# Antibody substitutions at a helical site on phosphoribosyl-AMP cyclohydrolase

A helical glutamate, hydrogen-bonded to one tyrosine from each antibody chain, marked this site on phosphoribosyl-AMP cyclohydrolase from Nitratidesulfovibrio vulgaris. All structures and binding outcomes here were computed predictions, not measurements.

Target sequence: MTAFVPDFGKAGGLVPAIAQDADTGEVLMMAWMNAEAFEMTLKTGEAHYFSRSRGRLWHKGGTSGHTQHIRAVRLDCDSDTILLLVEQRGGAACHEGYRSCFYREMKDGEVSICSPKVFDPKEVYK

Starting antibody Fv: VH: EVQLVQSGAEVKKPGSSVKVSCKASGGTVSSKMASWVRQAPGQGLEWMGVIYPIVDATNYAQKFQGRVTITADESTSTAYMELSSLRSEDTAVYYCARYVKDPKGKNYDYWGQGTLVTVSS VL: NFMLTQPHSVSESPGKTVTISCTRSSGNIGSMYVQWYQQRPGSAPTTVIYENDKRPSGVPDRFSGSIDSSSNSASLTISGLKTEDEADYYCQSGDESLFSYVFGGGTKLTVL

Computed backbone of the complex, before any changes:
Amino acid sequence: MTAFVPDFGKAGGLVPAIAQDADTGEVLMMAWMNAEAFEMTLKTGEAHYFSRSRGRLWHKGGTSGHTQHIRAVRLDCDSDTILLLVEQRGGAACHEGYRSCFYREMKDGEVSICSPKVFDPKEVYK
Amino acid sequence: EVQLVQSGAEVKKPGSSVKVSCKASGGTVSSKMASWVRQAPGQGLEWMGVIYPIVDATNYAQKFQGRVTITADESTSTAYMELSSLRSEDTAVYYCARYVKDPKGKNYDYWGQGTLVTVSS
Amino acid sequence: NFMLTQPHSVSESPGKTVTISCTRSSGNIGSMYVQWYQQRPGSAPTTVIYENDKRPSGVPDRFSGSIDSSSNSASLTISGLKTEDEADYYCQSGDESLFSYVFGGGTKLTVL
């Protein structure tokens, strides 16, 4: 257990973090964590990330109530990628209102929407 | 009002073990973390370890590795710290600190009243 | 790992302002949140600052916290000092490399 620490030293204090639906296995999003985001995630049981563009810690869904409740945390074999098994509150992980941020798919030369849209951003983020 | 209530003072012999409890009560409280900190007479605060019950993960200060066990029972909102192979230098007040949401939605550490453990022959 | 160094003691008169420093020996003070705890004689610690600069409900706004990257330190500032503020004060931060907690050695505040 004492060796279960992400290796924040490799990429300037950041590791990638993948949020996966704990019930369906659907990959919902990827973001970055610094050490503080990881600590806050464990302390609160709700996903926190580090915004590279804003340079600050970010409580996923803290304003909207669409939080990601932690069911389990996994590290990859090198401890430099975090997998969060989450319960996604509010139905959507994506700001655009889709269940998954990976809502566009290229297959057989075609682009299609492959994740349900569960809210309209214009109705939530006025 | 959130309160952390610890078990009562104990007198122990060298070589024995002690188990201290820390129950969160008052209001509606969901605790996600418990940390244990001790204070020897006249000394500062010394971190011993932490538990994150959400993932059942523990981490201990190297000084206590192999002698301390921290557990939690979420159904009773109670955390436990057990320290084995007690020595006279383990005489201290043992505190729990828990990351708890107050009525206004602010999350920070609350502290128990402390448990005096005296180790003497 | 690193140490958090605090002055052993500070003193100041009622009504004045005192600042207690907390200097991190290696790494960056801003990499993990800093907490400040007050411990009155014979009592358990209580949180007066969390997440670098936030106050728990019921802690007066004359208590403030700050981070200074240039000196690699955190500070607790108490303005309008009152005799009831006489206590020991501890800073605390996480150690991101060991996933553990570090406490400063504590500062005894005397209000003359």

Residues were numbered sequentially along each chain. The glutamate was target E39, and its partners were heavy-chain Y52 and light-chain Y101. Each variant was compared with the parent sequence, meaning the best design up to that point.

## 1. Heavy-chain D56L/A57M

Predicted binding was unchanged by heavy-chain D56L/A57M in CDR-H2. Position 56 made no stable target contact with either side chain, while position 57 traded a marginal contact with target M1 for equally marginal ones with F4 and L42. Neither substitution was kept.

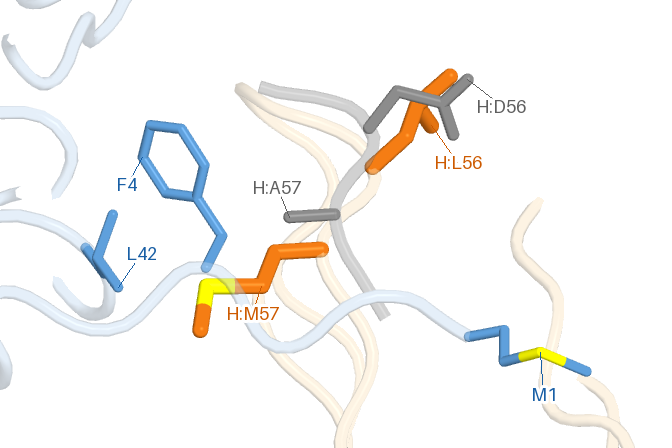
Heavy-chain D56L/A57M with target M1, F4 and L42, showing old side chains in gray, new ones in orange and target residues in blue. Throughout, dashed lines are the polar contacts of just the one model drawn; the discussion ignores those that don't recur across predictions.

## 2. Heavy-chain I54L, light-chain M32R

Heavy-chain I54L with light-chain M32R left computed binding about level. In CDR-H2, the leucine retained target I70 and exchanged G45 for L42. In CDR-L1, the arginine formed salt bridges to target E36 and E39, where methionine had rested against A35 and E36. Light-chain Y101 lost its hydrogen bond to E39, which may have offset the charge pairing. The parent sequence stood.

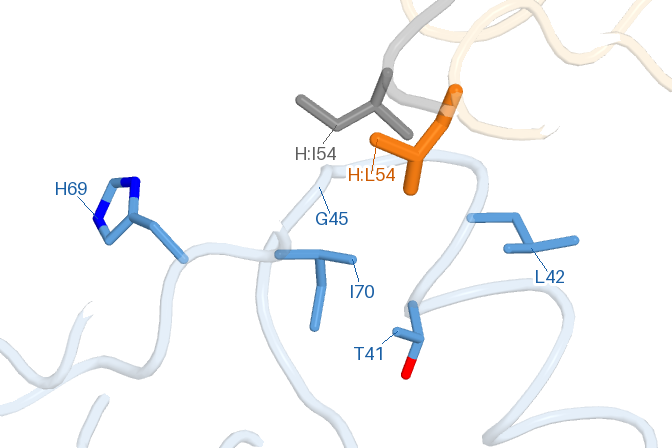
Heavy-chain I54L with target L42, G45 and I70.

## 3. Light-chain S31N/F99L

Light-chain S31N/F99L made no appreciable difference to predicted binding. The smaller leucine in CDR-L3 held target V5 and F38 but no longer reached L42, and position 31 lost a glancing contact with target E36. The variant was set aside.

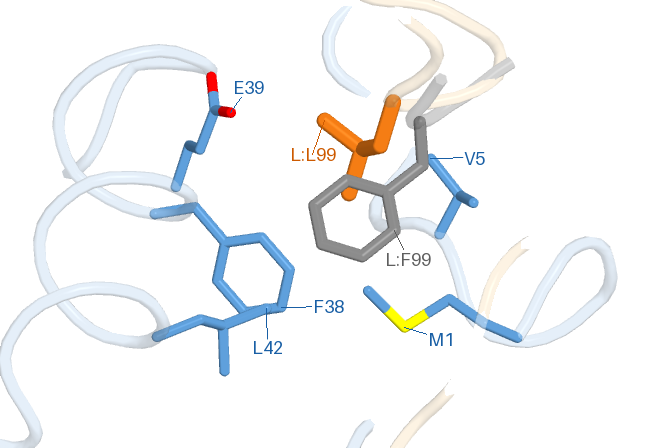
Light-chain F99L with target V5, F38 and L42.

## 4. Heavy-chain K32R/I54L, light-chain S97L

Computed binding went up with heavy-chain K32R/I54L and light-chain S97L. The CDR-H1 arginine lay against target K43 and T44, as lysine had, and heavy-chain L54 again exchanged target G45 for L42. Light-chain L97 brushed target V5, F8 and G9, whereas serine had grazed only V5.

Better hydrophobic coverage was a plausible cause, but no substitution was isolated, and I54L had also appeared in the neutral variant 2. All three entered the parent sequence.

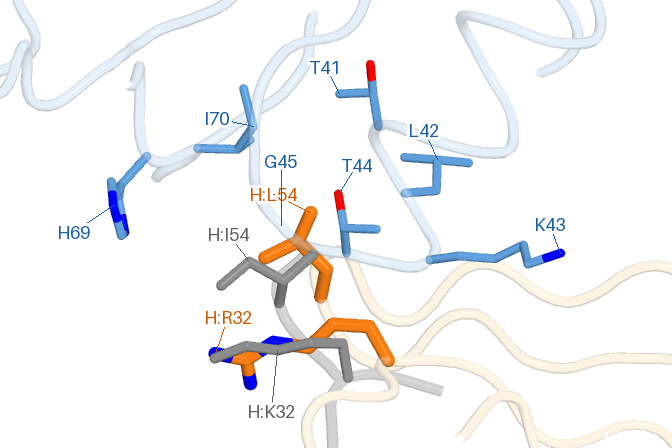
Heavy-chain K32R/I54L with target L42, K43, T44 and I70.

## 5. Light-chain M32R/F99L

Light-chain M32R/F99L improved predicted binding. R32 preserved methionine's packing against target A35 and E36 and added salt bridges to E36 and E39, placing a positive charge beside two carboxylates. L99 kept target V5 and F38, gained A35, and gave up E39 and L42.

Each substitution had appeared earlier in a neutral variant, so the benefit seemed to depend on their pairing or the surrounding sequence. Unlike in variant 2, light-chain Y101 kept its hydrogen bond. Both substitutions were carried forward.

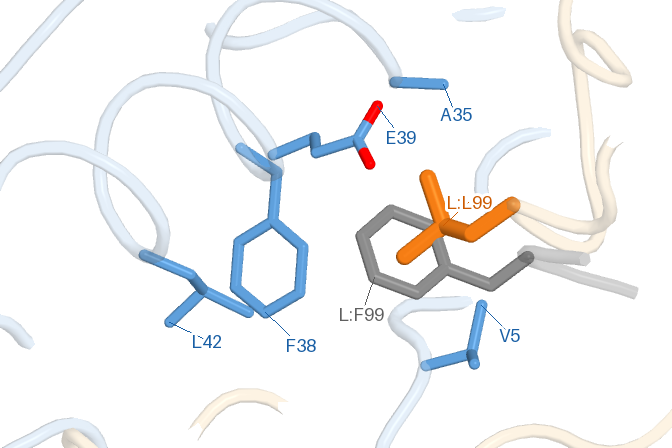
Light-chain F99L with target V5, A35, F38, E39 and L42.

## 6. Light-chain L97S/L98G

Predicted binding was probably reduced by light-chain L97S/L98G. In the parent sequence, L97 had settled against target F8; serine and glycine offered only scattered, faint contacts. Neighboring light-chain L99 also lost target V5 and A35, suggesting that the leucines helped seat CDR-L3. They were retained.

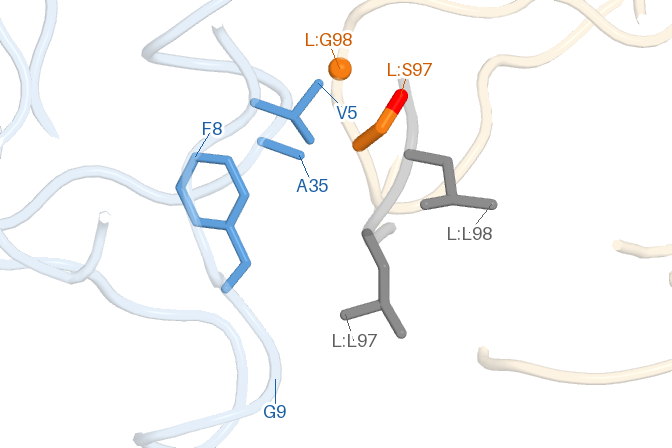
Light-chain L97S/L98G with target V5, F8, G9 and A35.

## 7. Heavy-chain G105H/D109E

Computed binding held steady with heavy-chain G105H/D109E. Neither CDR-H3 position engaged the target consistently before or after, and the substitutions were not adopted.

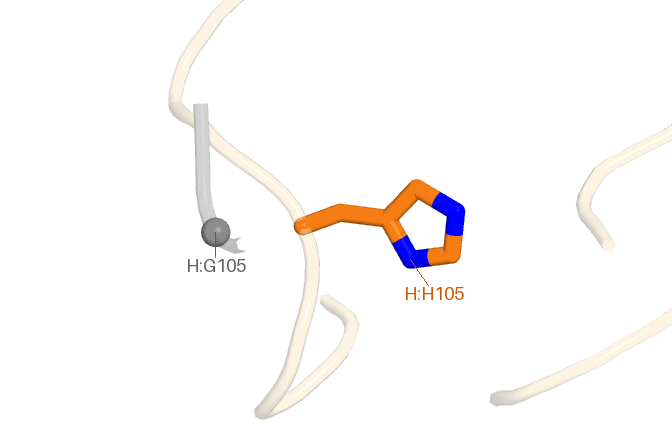
Heavy-chain G105H, with no target residue close enough to draw.

## 8. Heavy-chain M33W/D56R, light-chain D95R

Heavy-chain M33W/D56R with light-chain D95R reduced predicted binding. Tryptophan contacted target K43 just as methionine had, and neither arginine found a stable partner. Target A35 lost its slight contact with light-chain position 95 and its packing with light-chain R32 and L99. The added bulk or the charge reversals may have disturbed the loops, and the variant was dropped.

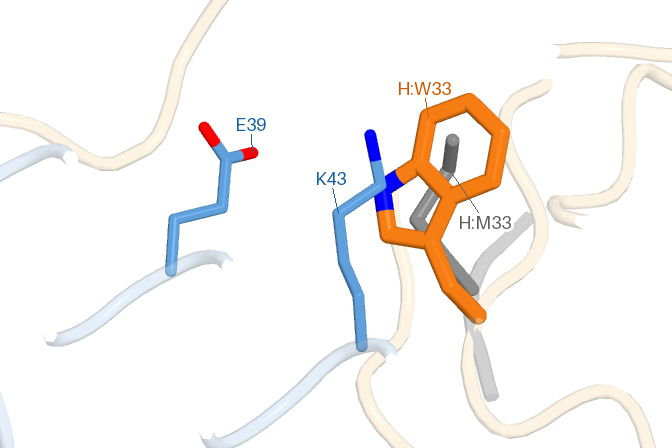
Heavy-chain M33W with target E39 and K43.

## 9. Heavy-chain S31R/R32Y

Computed binding went down with heavy-chain S31R/R32Y. Position 31 remained without a stable contact, and tyrosine met target K43 and T44 as arginine had. The contacts did not explain the decline, and the parent sequence was kept.

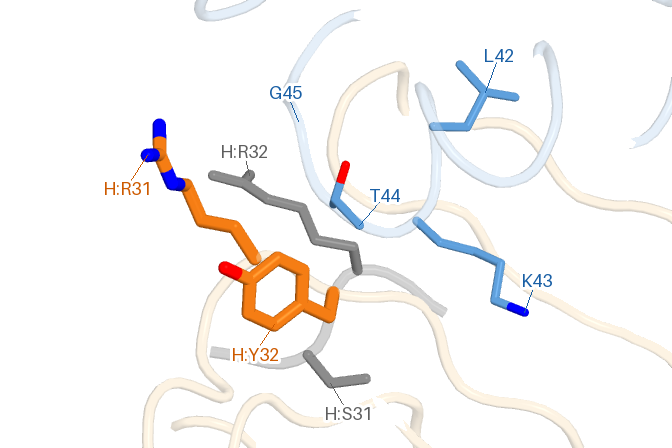
Heavy-chain S31R/R32Y with target L42, K43, T44 and G45.

## 10. Heavy-chain Y99W, light-chain R32G/Y33K

Predicted binding was greatly reduced by heavy-chain Y99W with light-chain R32G/Y33K. Glycine removed the salt bridges from position 32 to target E36 and E39. Light-chain K33 formed its own bridge to E36 but lost tyrosine's backbone hydrogen bond to that residue and its packing against E36 and M40. The CDR-H3 tryptophan kept target K43 and added M40, and the antibody shifted on the target.

Loss of the CDR-L1 network was a likely cause, although the tryptophan could have contributed. Nothing was carried forward.

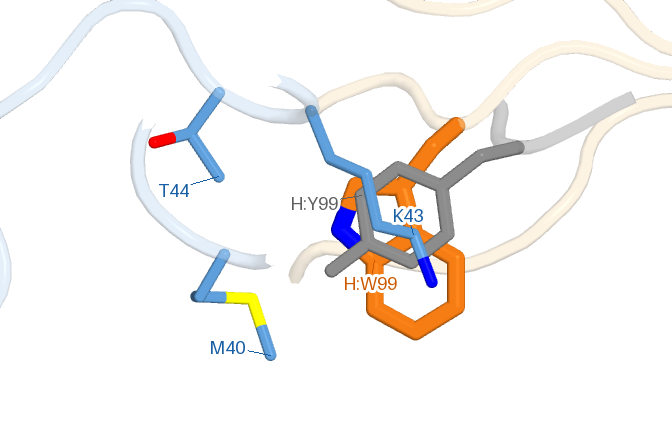
Heavy-chain Y99W with target M40, K43 and T44.

## 11. Heavy-chain T58Q, light-chain E96M

With heavy-chain T58Q and light-chain E96M, computed binding went down. Glutamine skimmed target M1 and A3, where threonine had made no stable contact. Methionine grazed target A35 but lost glutamate's faint contact with F8. Light-chain R32 and L99 both came away from A35, and L99 from V5, so loosened packing may have been responsible. The parent sequence remained.

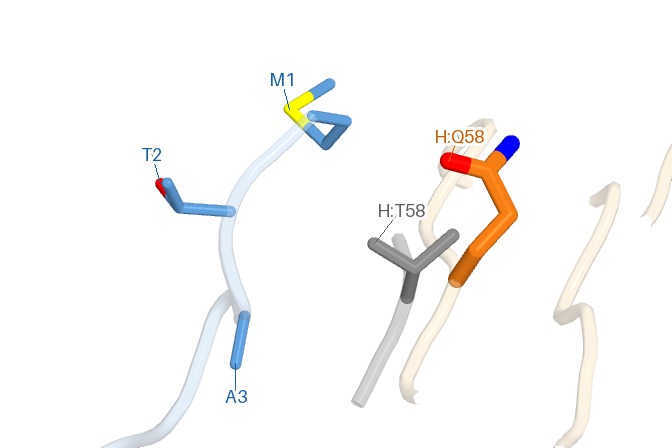
Heavy-chain T58Q with target M1, T2 and A3.

## 12. Light-chain S31G/L97G/L98G

Light-chain S31G/L97G/L98G lowered predicted binding. Position 31 kept its marginal contacts, but position 97 no longer packed firmly against target F8, and light-chain L99 lost target A35 and F38. Glycine removes hydrophobic surface and frees the backbone, so CDR-L3 may have been less well seated, as suspected in variant 6. These substitutions were discarded.

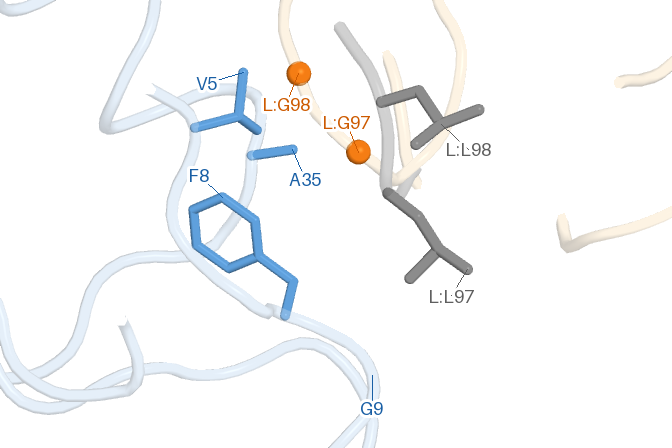
Light-chain L97G/L98G with target V5, F8, G9 and A35.

## 13. Light-chain S31Y/Y101H

Predicted binding was essentially unchanged by light-chain S31Y/Y101H. Histidine preserved the hydrogen bond to target E39 without tyrosine's packing. Y31 reached target F50, whereas serine had only brushed N34 and E36. Gain and loss may have balanced, and neither substitution was kept.

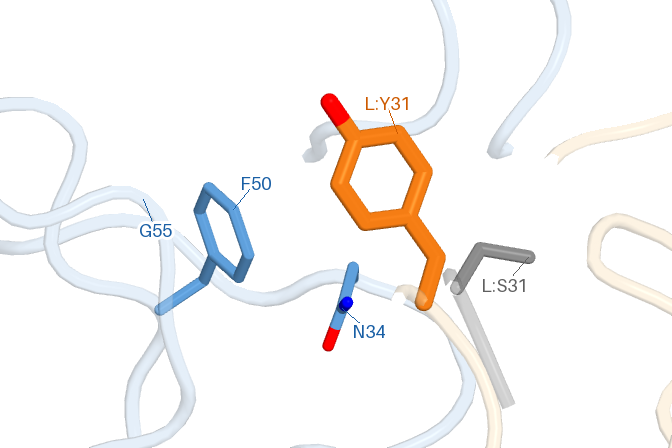
Light-chain S31Y with target N34, F50 and G55.

## 14. Heavy-chain P53L/K106D

Heavy-chain P53L/K106D improved predicted binding. Neither position 53 in CDR-H2 nor position 106 in CDR-H3 made a stable target contact before or after, so direct contacts offered no explanation. An effect on loop shape or charge was possible. Both substitutions were adopted.

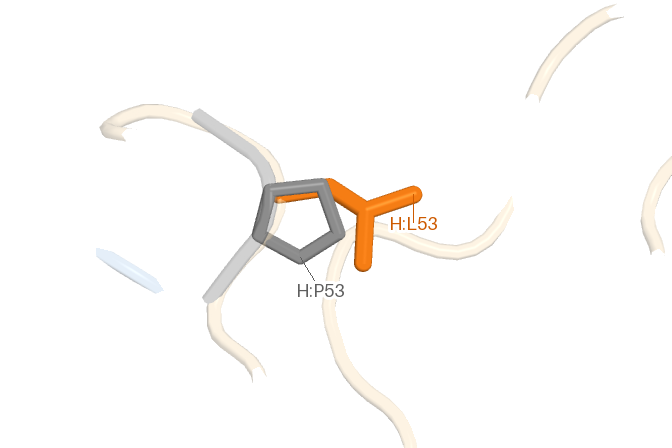
Heavy-chain P53L, with no target residue near enough to show.

## The final design and what the predictions favored

Variant 14 was the best overall, with predicted binding far above that of the start and a confidently modelled interface. It carried heavy-chain K32R/P53L/I54L/K106D and light-chain M32R/S97L/F99L.

Final sequence: VH: EVQLVQSGAEVKKPGSSVKVSCKASGGTVSSRMASWVRQAPGQGLEWMGVIYLLVDATNYAQKFQGRVTITADESTSTAYMELSSLRSEDTAVYYCARYVKDPKGDNYDYWGQGTLVTVSS VL: NFMLTQPHSVSESPGKTVTISCTRSSGNIGSRYVQWYQQRPGSAPTTVIYENDKRPSGVPDRFSGSIDSSSNSASLTISGLKTEDEADYYCQSGDELLLSYVFGGGTKLTVL

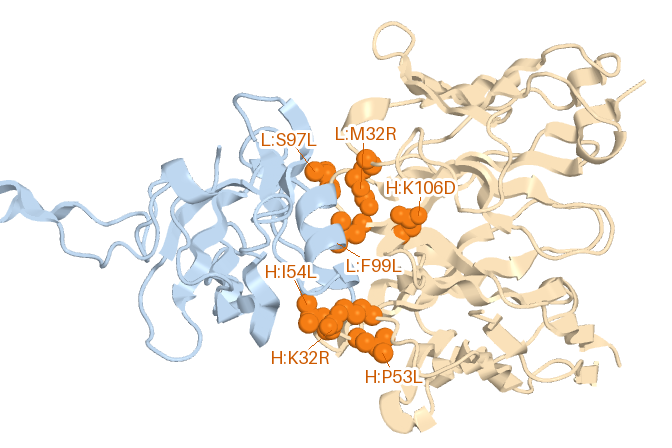
The final complex, with the target in pale blue, the antibody in pale orange and side chains that differ from the start as orange spheres.

At target E36 and E39, the predictions favored a positive charge supported by hydrogen bonds. Light-chain R32 bridged both glutamates, light-chain Y33 held E36, and heavy-chain Y52 and light-chain Y101 bonded to E39. Histidine was tolerated at light-chain 101 alongside S31Y.

On the hydrophobic flanks, they favored aliphatic side chains: light-chain L97 and L99 over target V5, F8, A35 and F38, and heavy-chain L54 and V55 over target L42, I70 and V73. Heavy-chain R32, M33 and Y99 surrounded target K43, with the arginine also hydrogen-bonding to the backbone of T44.

Because substitutions always came in groups, these preferences applied to combinations. The predictions disfavored variants that replaced light-chain R32 and Y33, shrank light-chain L97 and L98 to serine or glycine, or moved the heavy-chain arginine from position 32 to 31 in favor of a tyrosine. They also disfavored those that replaced light-chain D95 or E96, where packing around target A35 loosened.